Student: Which surface of the target does this minibinder cover?

Tutor: The target is a general stress protein FMN-binding split barrel domain-containing protein from unclassified Candidatus Bathyarchaeota. The binder covers an aromatic helical patch edged with positive charges, plus neighbouring loops. All structures and binding changes here are a computational model's predictions, not observations.

Student: The target sequence is MERWWTGVEEIEGLSSAFKQARLVFMTTFRDGEEISRPMTNFNEDPYKMMWFPTERKSRKVEDIKKNPKVLITFPSEKADEYYEISGKAAFEDAEVTARKWKWWFLYWHPAQRKRFWFPGGGSSPDRMIINVHPESARLVKKD

The starting binder is SREEKIKYLERLLRKAREKKESILSGKEDGGESALIDIVRSFKPQSREESPIFLDLLDEGIAKRGITVEDVAKMTYLQIVKLLESMAEEALS

Modelled complex:
């Protein structure tokens, strides 16, 4: 039995804030260096495995290959706080990646669909999906 | 499993019918503005459900002789009706 979507202690307000966040930040790590970038968020439940379409030739993919630790952060309702989910990243299998990428346009407004839809669907070797298994969560107060 | 497939398809069908009735009764907009909410409303909730949803979509468009591009041009109401029809067929 896989335990990727269990065991995370829930925090009041986190699920609501996550559902409202159309963008989240993913932080990756390499030899003590941290780099964050925005990721489109269509995930509904932050306490279950999250998934993020991405490109194979990106800094985050290389970082995850070497160190699967990631952070997912997004704003709380208070400007001086944010939520942080610590998790472990893995890459989705190629067949599932192709199938999910084929239908990825459903997540976008129709006016933007052509930007995110390509002939051949998700079978392009440049496409990947990062699966993030949440391990812990916290509310972080900004100094 | 077969039981997980039936449970997911029944949930999807119920949600599709509820959403369709809400749009037709004028309580919700049936246009293109809510596409992201469509996917969030009908997406799989587990790893076991993901292939069931993808199979439903792939088989449903193949049976109808339409393409992914055809679906990409649909309105919210059209997609809700499509999901309802495909789920009914899969459960029959």
């Amino acid at each position: 039995m896989e335990r990727w979507w269990t065991g995370v202690e829930e925090i009041e307000g986190l699920s609501s804030a996550f559902k409202q966040a159309r963008l989240v930040f993913m932080t990756t790590f390499r030899d003590g260096e941290e780099i964050s970038r925005p990721m489109t968020n269509f995930n509904e439940d932050p306490y279950k495995m999250m998934w993020f379409p991405t490109e194979r030739k990106s800094r985050k993919v290389e970082d995850i290959k070497k160190n699967p630790k990631v952070l997912i952060t997004f704003p709380s309702e208070k400007a001086d706080e944010y939520y942080e989910i610590s998790g472990k990243a893995a890459f989705e299998d190629a067949e599932v990646t192709a199938r999910k990428w084929k239908w990825w346009f459903l997540y976008w407004h129709p006016a933007q669909r052509k930007r995110f839809w390509f002939p051949g669907g998700g079978s392009s070797p440049d496409r990947m999906i990062i699966n993030v298994h949440p391990e812990s969560a916290r509310l972080v107060k900004k100094d | 499993s077969r039981e997980e497939k039936i449970k997911y398809l029944e949930r999807l069908l119920r949600k599709a019918r509820e959403k369709k009735e809400s749009i037709l009764s004028g309580k919700e907009d049936g246009g293109e503005s809510a596409l992201i909410d469509i996917v969030r409303s009908f997406k799989p909730q587990s790893r076991e459900e993901s292939p069931i949803f993808l199979d439903l979509l792939d088989e449903g468009i193949a049976k109808r002789g339409i393409t992914v591009e055809d679906v990409a041009k649909m309105t919210y109401l059209q997609i809700v009706k499509l999901l309802e029809s495909m789920a009914e067929e899969a459960l029959s």

What happens with glutamate 32 to phenylalanine plus isoleucine 61 to valine in the binder? Glu32 grazes the target's His109, and Ile61 rests on its Trp103.

Tutor: Predicted affinity increases, making this the current lead. Phe32 packs against the target's Trp108 and His109, while Val61 keeps the Trp103 contact. Aromatic packing may help, but either mutation could be responsible.

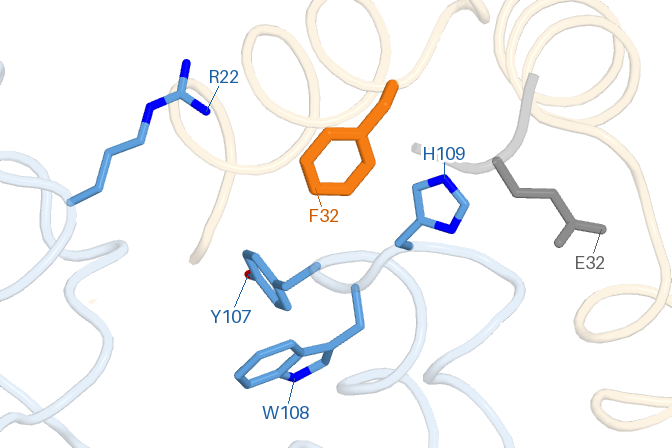
Glutamate 32 to phenylalanine near target Trp108 and His109, with the old binder superimposed on the new pose, the old side chain gray, the new orange and target residues blue. Here and below, any dashes link polar atoms that lie close in one sampled model; the description keeps to bonds found in a majority of the models.

Student: What about lysine 43 to threonine? This loop residue lies against the target's Phe42, Trp51 and Tyr107.

Tutor: The modelled interaction gets stronger, and the mutation joins the current lead. Thr43 touches Trp51 and hydrogen-bonds to Tyr107. An uncharged side chain probably suits these aromatic surroundings better.

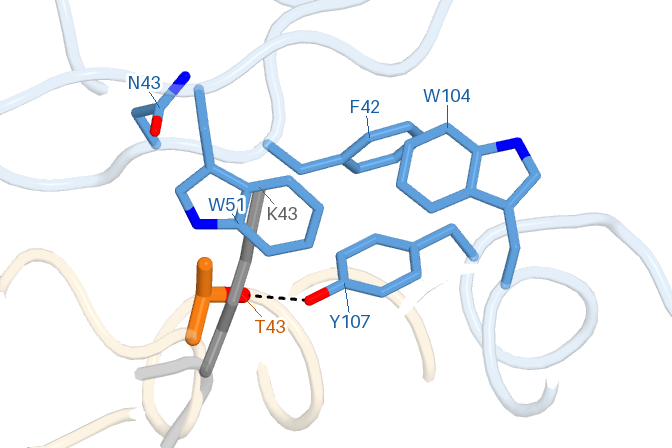
Lysine 43 to threonine beside target Phe42, Trp51 and Tyr107.

Student: And glutamine 45 to glutamate? In the same loop, Gln45 contacts the target's Asn43, Asp45 and Lys48 and hydrogen-bonds to its backbone at Glu44, Asp45 and Met49.

Tutor: The predicted effect is strongly negative. The binder's Glu45 only brushes that region. Glutamate lacks the amide's hydrogen-bond donor, and the target's acidic residues probably repel it.

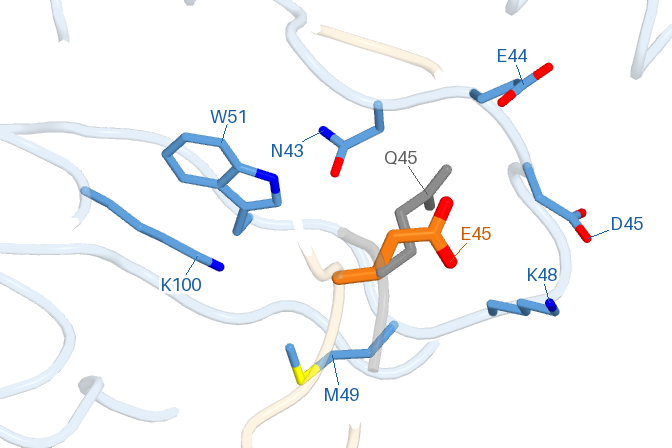
Glutamine 45 to glutamate near target Glu44, Asp45 and Met49.

Student: Suppose we combine valine 39 to proline with glutamine 45 to aspartate? Val39, in helix 2, meets the target's Leu106 and Tyr107, while Gln45 makes those backbone bonds.

Tutor: This variant is predicted to bind far worse. Pro39 keeps only Tyr107, and the new aspartate sits near the target's negatively charged Glu44. Helix distortion and repulsion are both plausible.

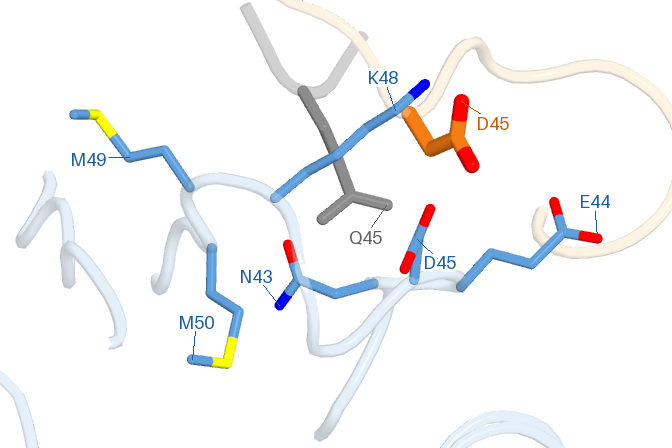
Glutamine 45 to aspartate near target Glu44, Asp45 and Met49.

Student: What if glutamine 45 to aspartate comes with serine 41 to arginine? Ser41 hardly reaches the target's Glu44.

Tutor: Predicted affinity decreases sharply. Arg41 forms a salt bridge with Glu44 but approaches the target's positive Lys19, and the aspartate again faces Glu44. Losing glutamine's bonds probably hurts, though arginine's share is unknown.

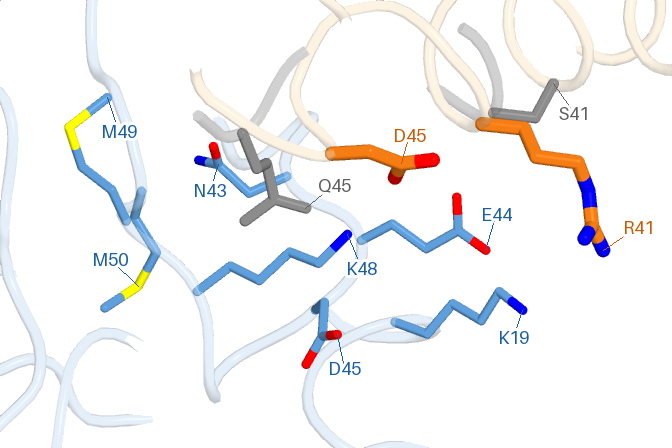
Glutamine 45 to aspartate and serine 41 to arginine near target Lys19 and Glu44.

Student: In helix 4, how about valine 68 to tryptophan with glutamate 69 to tryptophan? Val68 nestles among the target's Lys102, Trp103, Phe105 and Trp117, and Glu69 touches Trp117.

Tutor: The pair is predicted to impair binding. Trp68 retains only Lys102 and Trp103, and Trp69 finds no stable partner. The rings may be too bulky here.

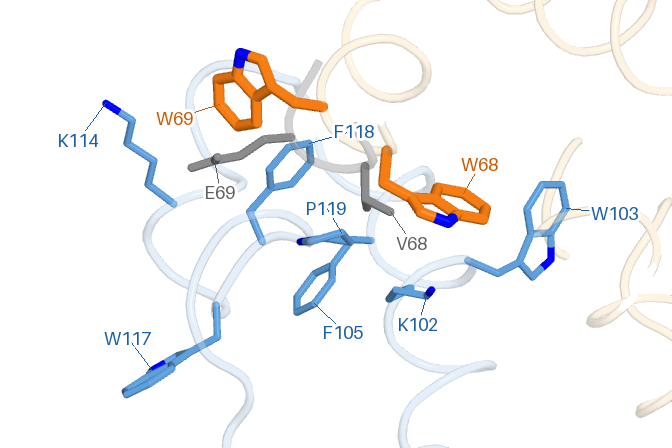
Valine 68 to tryptophan and glutamate 69 to tryptophan near target Trp103, Phe105 and Trp117.

Student: What does threonine 43 to phenylalanine do? Thr43 touches the target's Trp51 and bonds to its Tyr107.

Tutor: Predicted affinity is essentially unchanged, so threonine stays. Phe43 packs against the target's Trp51, Trp103 and Leu106, perhaps compensating for the lost hydrogen bond.

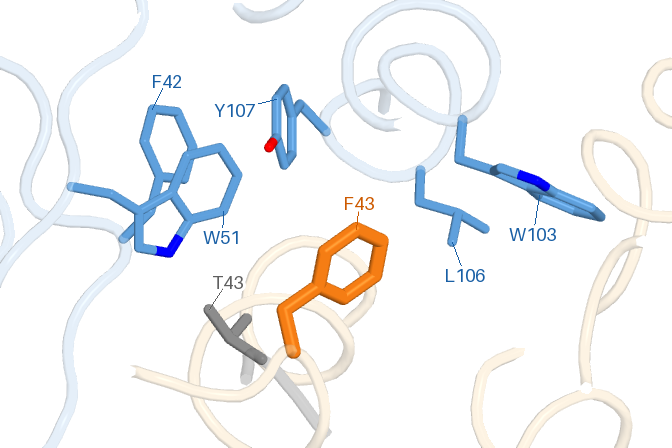
Threonine 43 to phenylalanine among target Trp51, Trp103 and Leu106.

Student: And aspartate 58 to glutamine, in helix 3? Asp58 forms salt bridges with the target's Arg99 and Lys102 and a hydrogen bond with its Trp103.

Tutor: The predicted effect is neutral, and the current lead stands. Gln58 just hydrogen-bonds to Arg99, which suggests that charge is dispensable here.

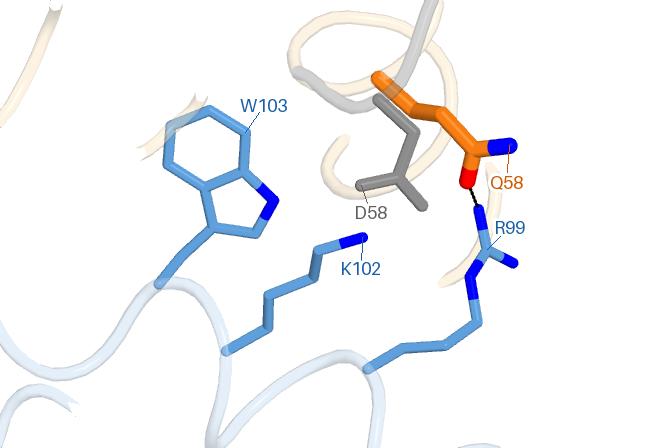
Aspartate 58 to glutamine near target Arg99, Lys102 and Trp103.

Student: How does arginine 47 to tryptophan fare with tyrosine 76 to tryptophan? Arg47 pairs with the target's Glu92, and Tyr76, in helix 5, lies on its Pro110.

Tutor: The modelled interaction gets much weaker. Trp47 trades the salt bridge for packing on the target's Met49, and Trp76 still meets Pro110. The binder's Phe32, Ile36 and Thr43 lose contacts, so the added bulk may disturb the fit.

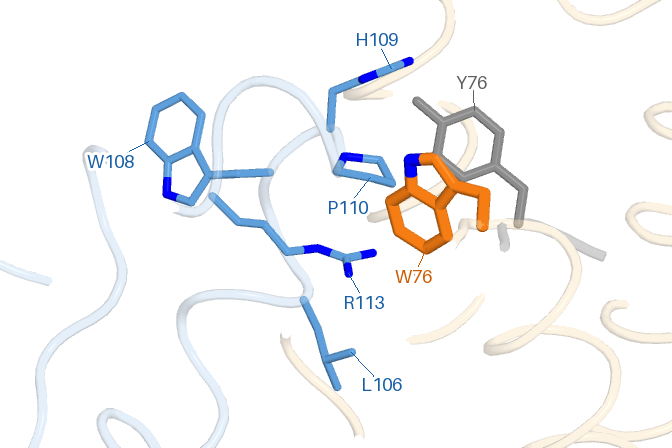
Tyrosine 76 to tryptophan near target His109, Pro110 and Arg113.

Student: What about phenylalanine 32 to glutamine? In the current lead, the ring contacts the target's Arg22, Trp108 and His109.

Tutor: It is predicted to bind about equally well, and phenylalanine remains. Residue 32 now hydrogen-bonds to His109 through its backbone, so a ring seems optional.

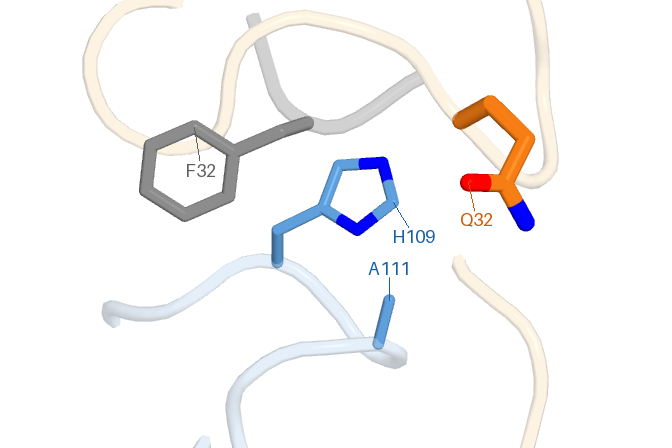
Phenylalanine 32 to glutamine near target His109 and Ala111, with the old binder superimposed on the new pose.

Student: And aspartate 55 to glutamine? Asp55, in helix 3, makes a salt bridge with the target's Arg99.

Tutor: Predicted affinity decreases greatly. Gln55 scarcely reaches Arg99. This charge pairing apparently matters much more than those of the binder's Asp58.

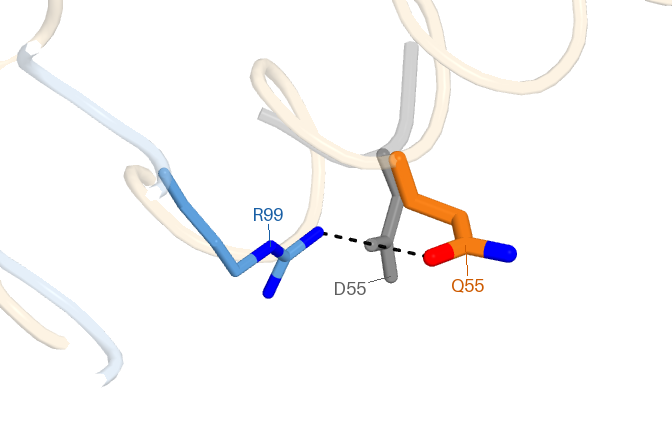
Aspartate 55 to glutamine beside target Arg99.

Student: What follows from leucine 57 to glutamate? Leu57 leans on the target's Trp103.

Tutor: It is predicted to impair binding severely. The binder's placement becomes too uncertain to describe contacts, but burying a charge against tryptophan would probably be costly.

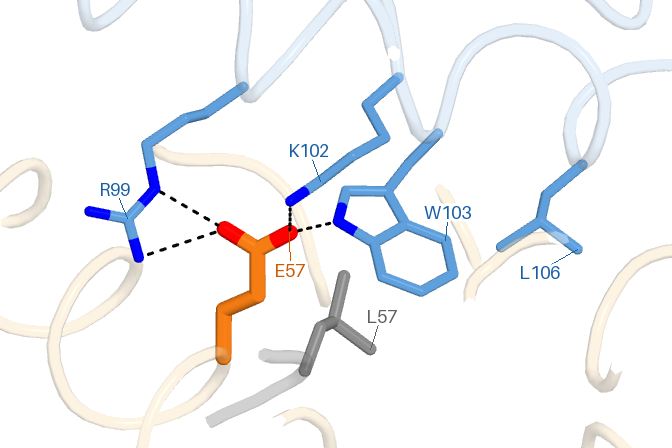
Leucine 57 to glutamate near target Trp103 and Leu106.

Student: How about serine 50 to glycine? Ser50, also in helix 3, hydrogen-bonds to the target's Lys100.

Tutor: This one is predicted to bind much worse. Gly50 holds no lasting contact. Removing the hydroxyl probably costs that bond, and glycine may loosen the helix.

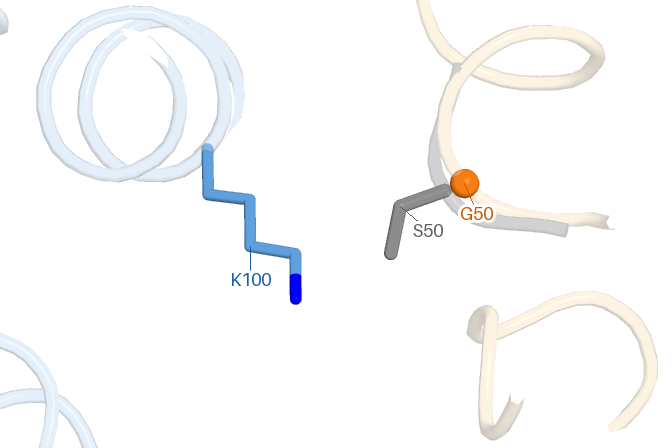
Serine 50 to glycine beside target Lys100.

Student: And serine 41 to tyrosine? The serine only skims the target's Glu44.

Tutor: The predicted effect is negative. Tyr41 also just skims Glu44, while the binder's Phe32 and Tyr76 lose packing. The local contacts don't explain why.

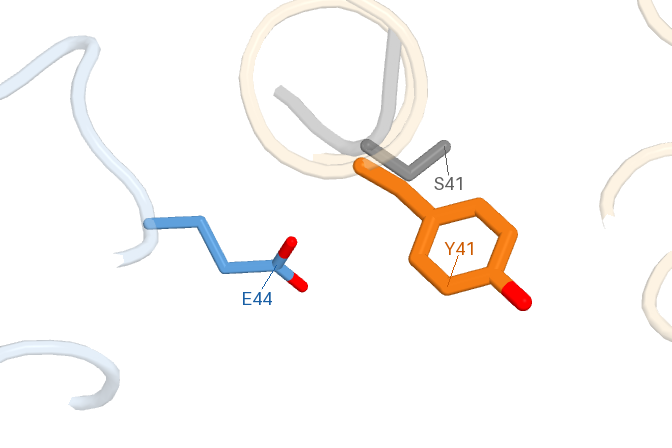
Serine 41 to tyrosine near target Glu44.

Student: What about valine 39 to methionine, where valine touches the target's Leu106 and Tyr107?

Tutor: That is predicted to improve binding, and Met39 enters the current lead. Its partners are the same, but the longer, flexible side chain may fit them more snugly.

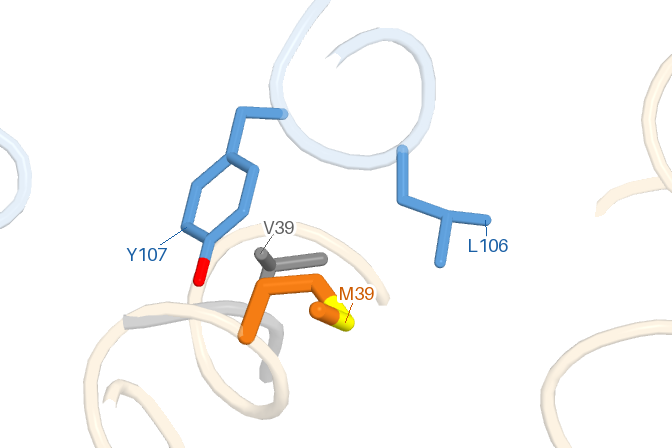
Valine 39 to methionine against target Leu106 and Tyr107.

Student: And serine 41 to phenylalanine, starting from that faint contact with the target's Glu44?

Tutor: The modelled interaction gets far weaker. Phe41 makes little contact either. As with tyrosine, the ring gains no useful partner, though that hardly explains so large a drop.

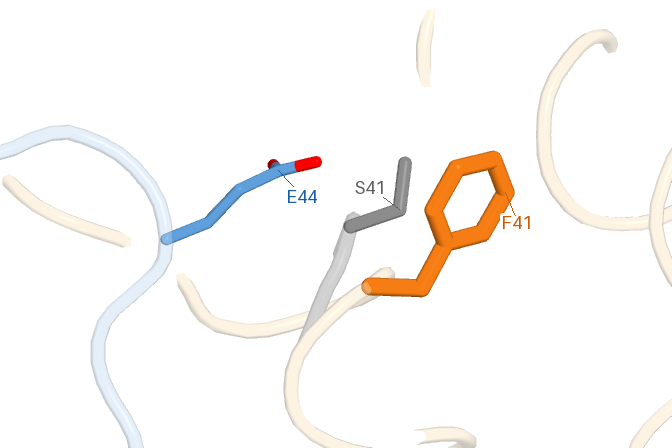
Serine 41 to phenylalanine near target Glu44.

Student: What about phenylalanine 32 to alanine with tyrosine 76 to glutamine? Phe32 covers the target's Trp108 and His109, and Tyr76 its Pro110.

Tutor: Predicted affinity decreases. Ala32 retains only His109, and Gln76 has no consistent partner. Reduced packing is a likely cause, but the two effects cannot be separated.

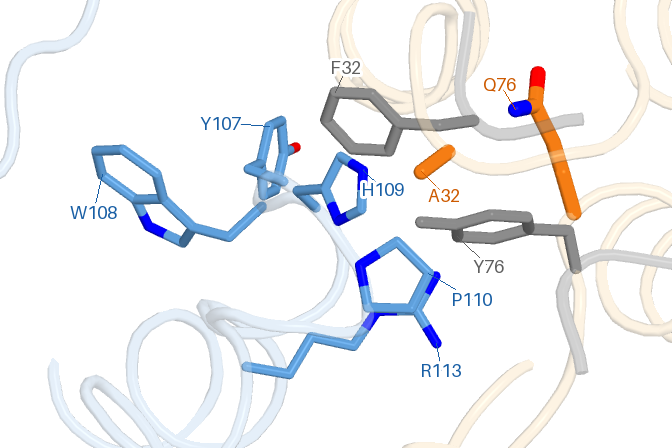
Phenylalanine 32 to alanine and tyrosine 76 to glutamine near target Trp108, His109 and Pro110.

Student: Which design is best overall?

Tutor: The one carrying Phe32, Met39, Thr43 and Val61. It is predicted to bind far better than the starting binder, with a confidently modelled interface.

Its sequence is SREEKIKYLERLLRKAREKKESILSGKEDGGFSALIDIMRSFTPQSREESPIFLDLLDEGVAKRGITVEDVAKMTYLQIVKLLESMAEEALS

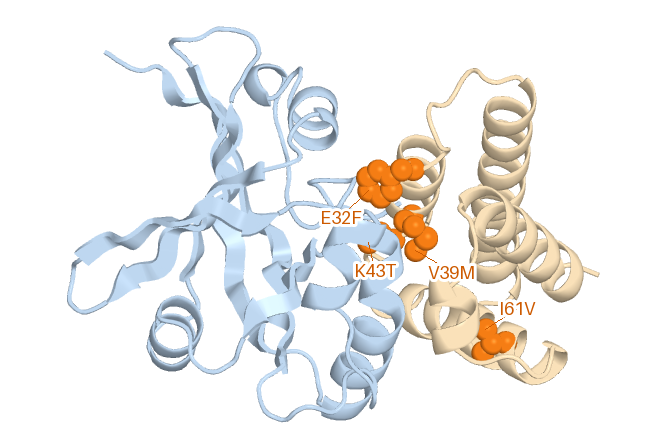
The final complex, with the target pale blue, the binder pale orange and side chains that differ from the start as orange spheres.

Student: So what does this target want from a binder?

Tutor: The predictions favor hydrophobic side chains over its aromatic patch: the binder's Leu57 on Trp103, Met39 on Leu106 and Tyr107, and compact Val68 by Phe105 and Trp117. Around that, they favor the binder's neutral Gln45 against the target's backbone, Ser50 at Lys100 and acidic Asp55 at Arg99.

Binder position 43 accepts threonine or phenylalanine, and positions 32 and 58 tolerate glutamine. The predictions argue against negative charge at binder positions 45 and 57, glycine at 50, aromatic rings at 41, and paired tryptophans at 68 and 69 or at 47 and 76.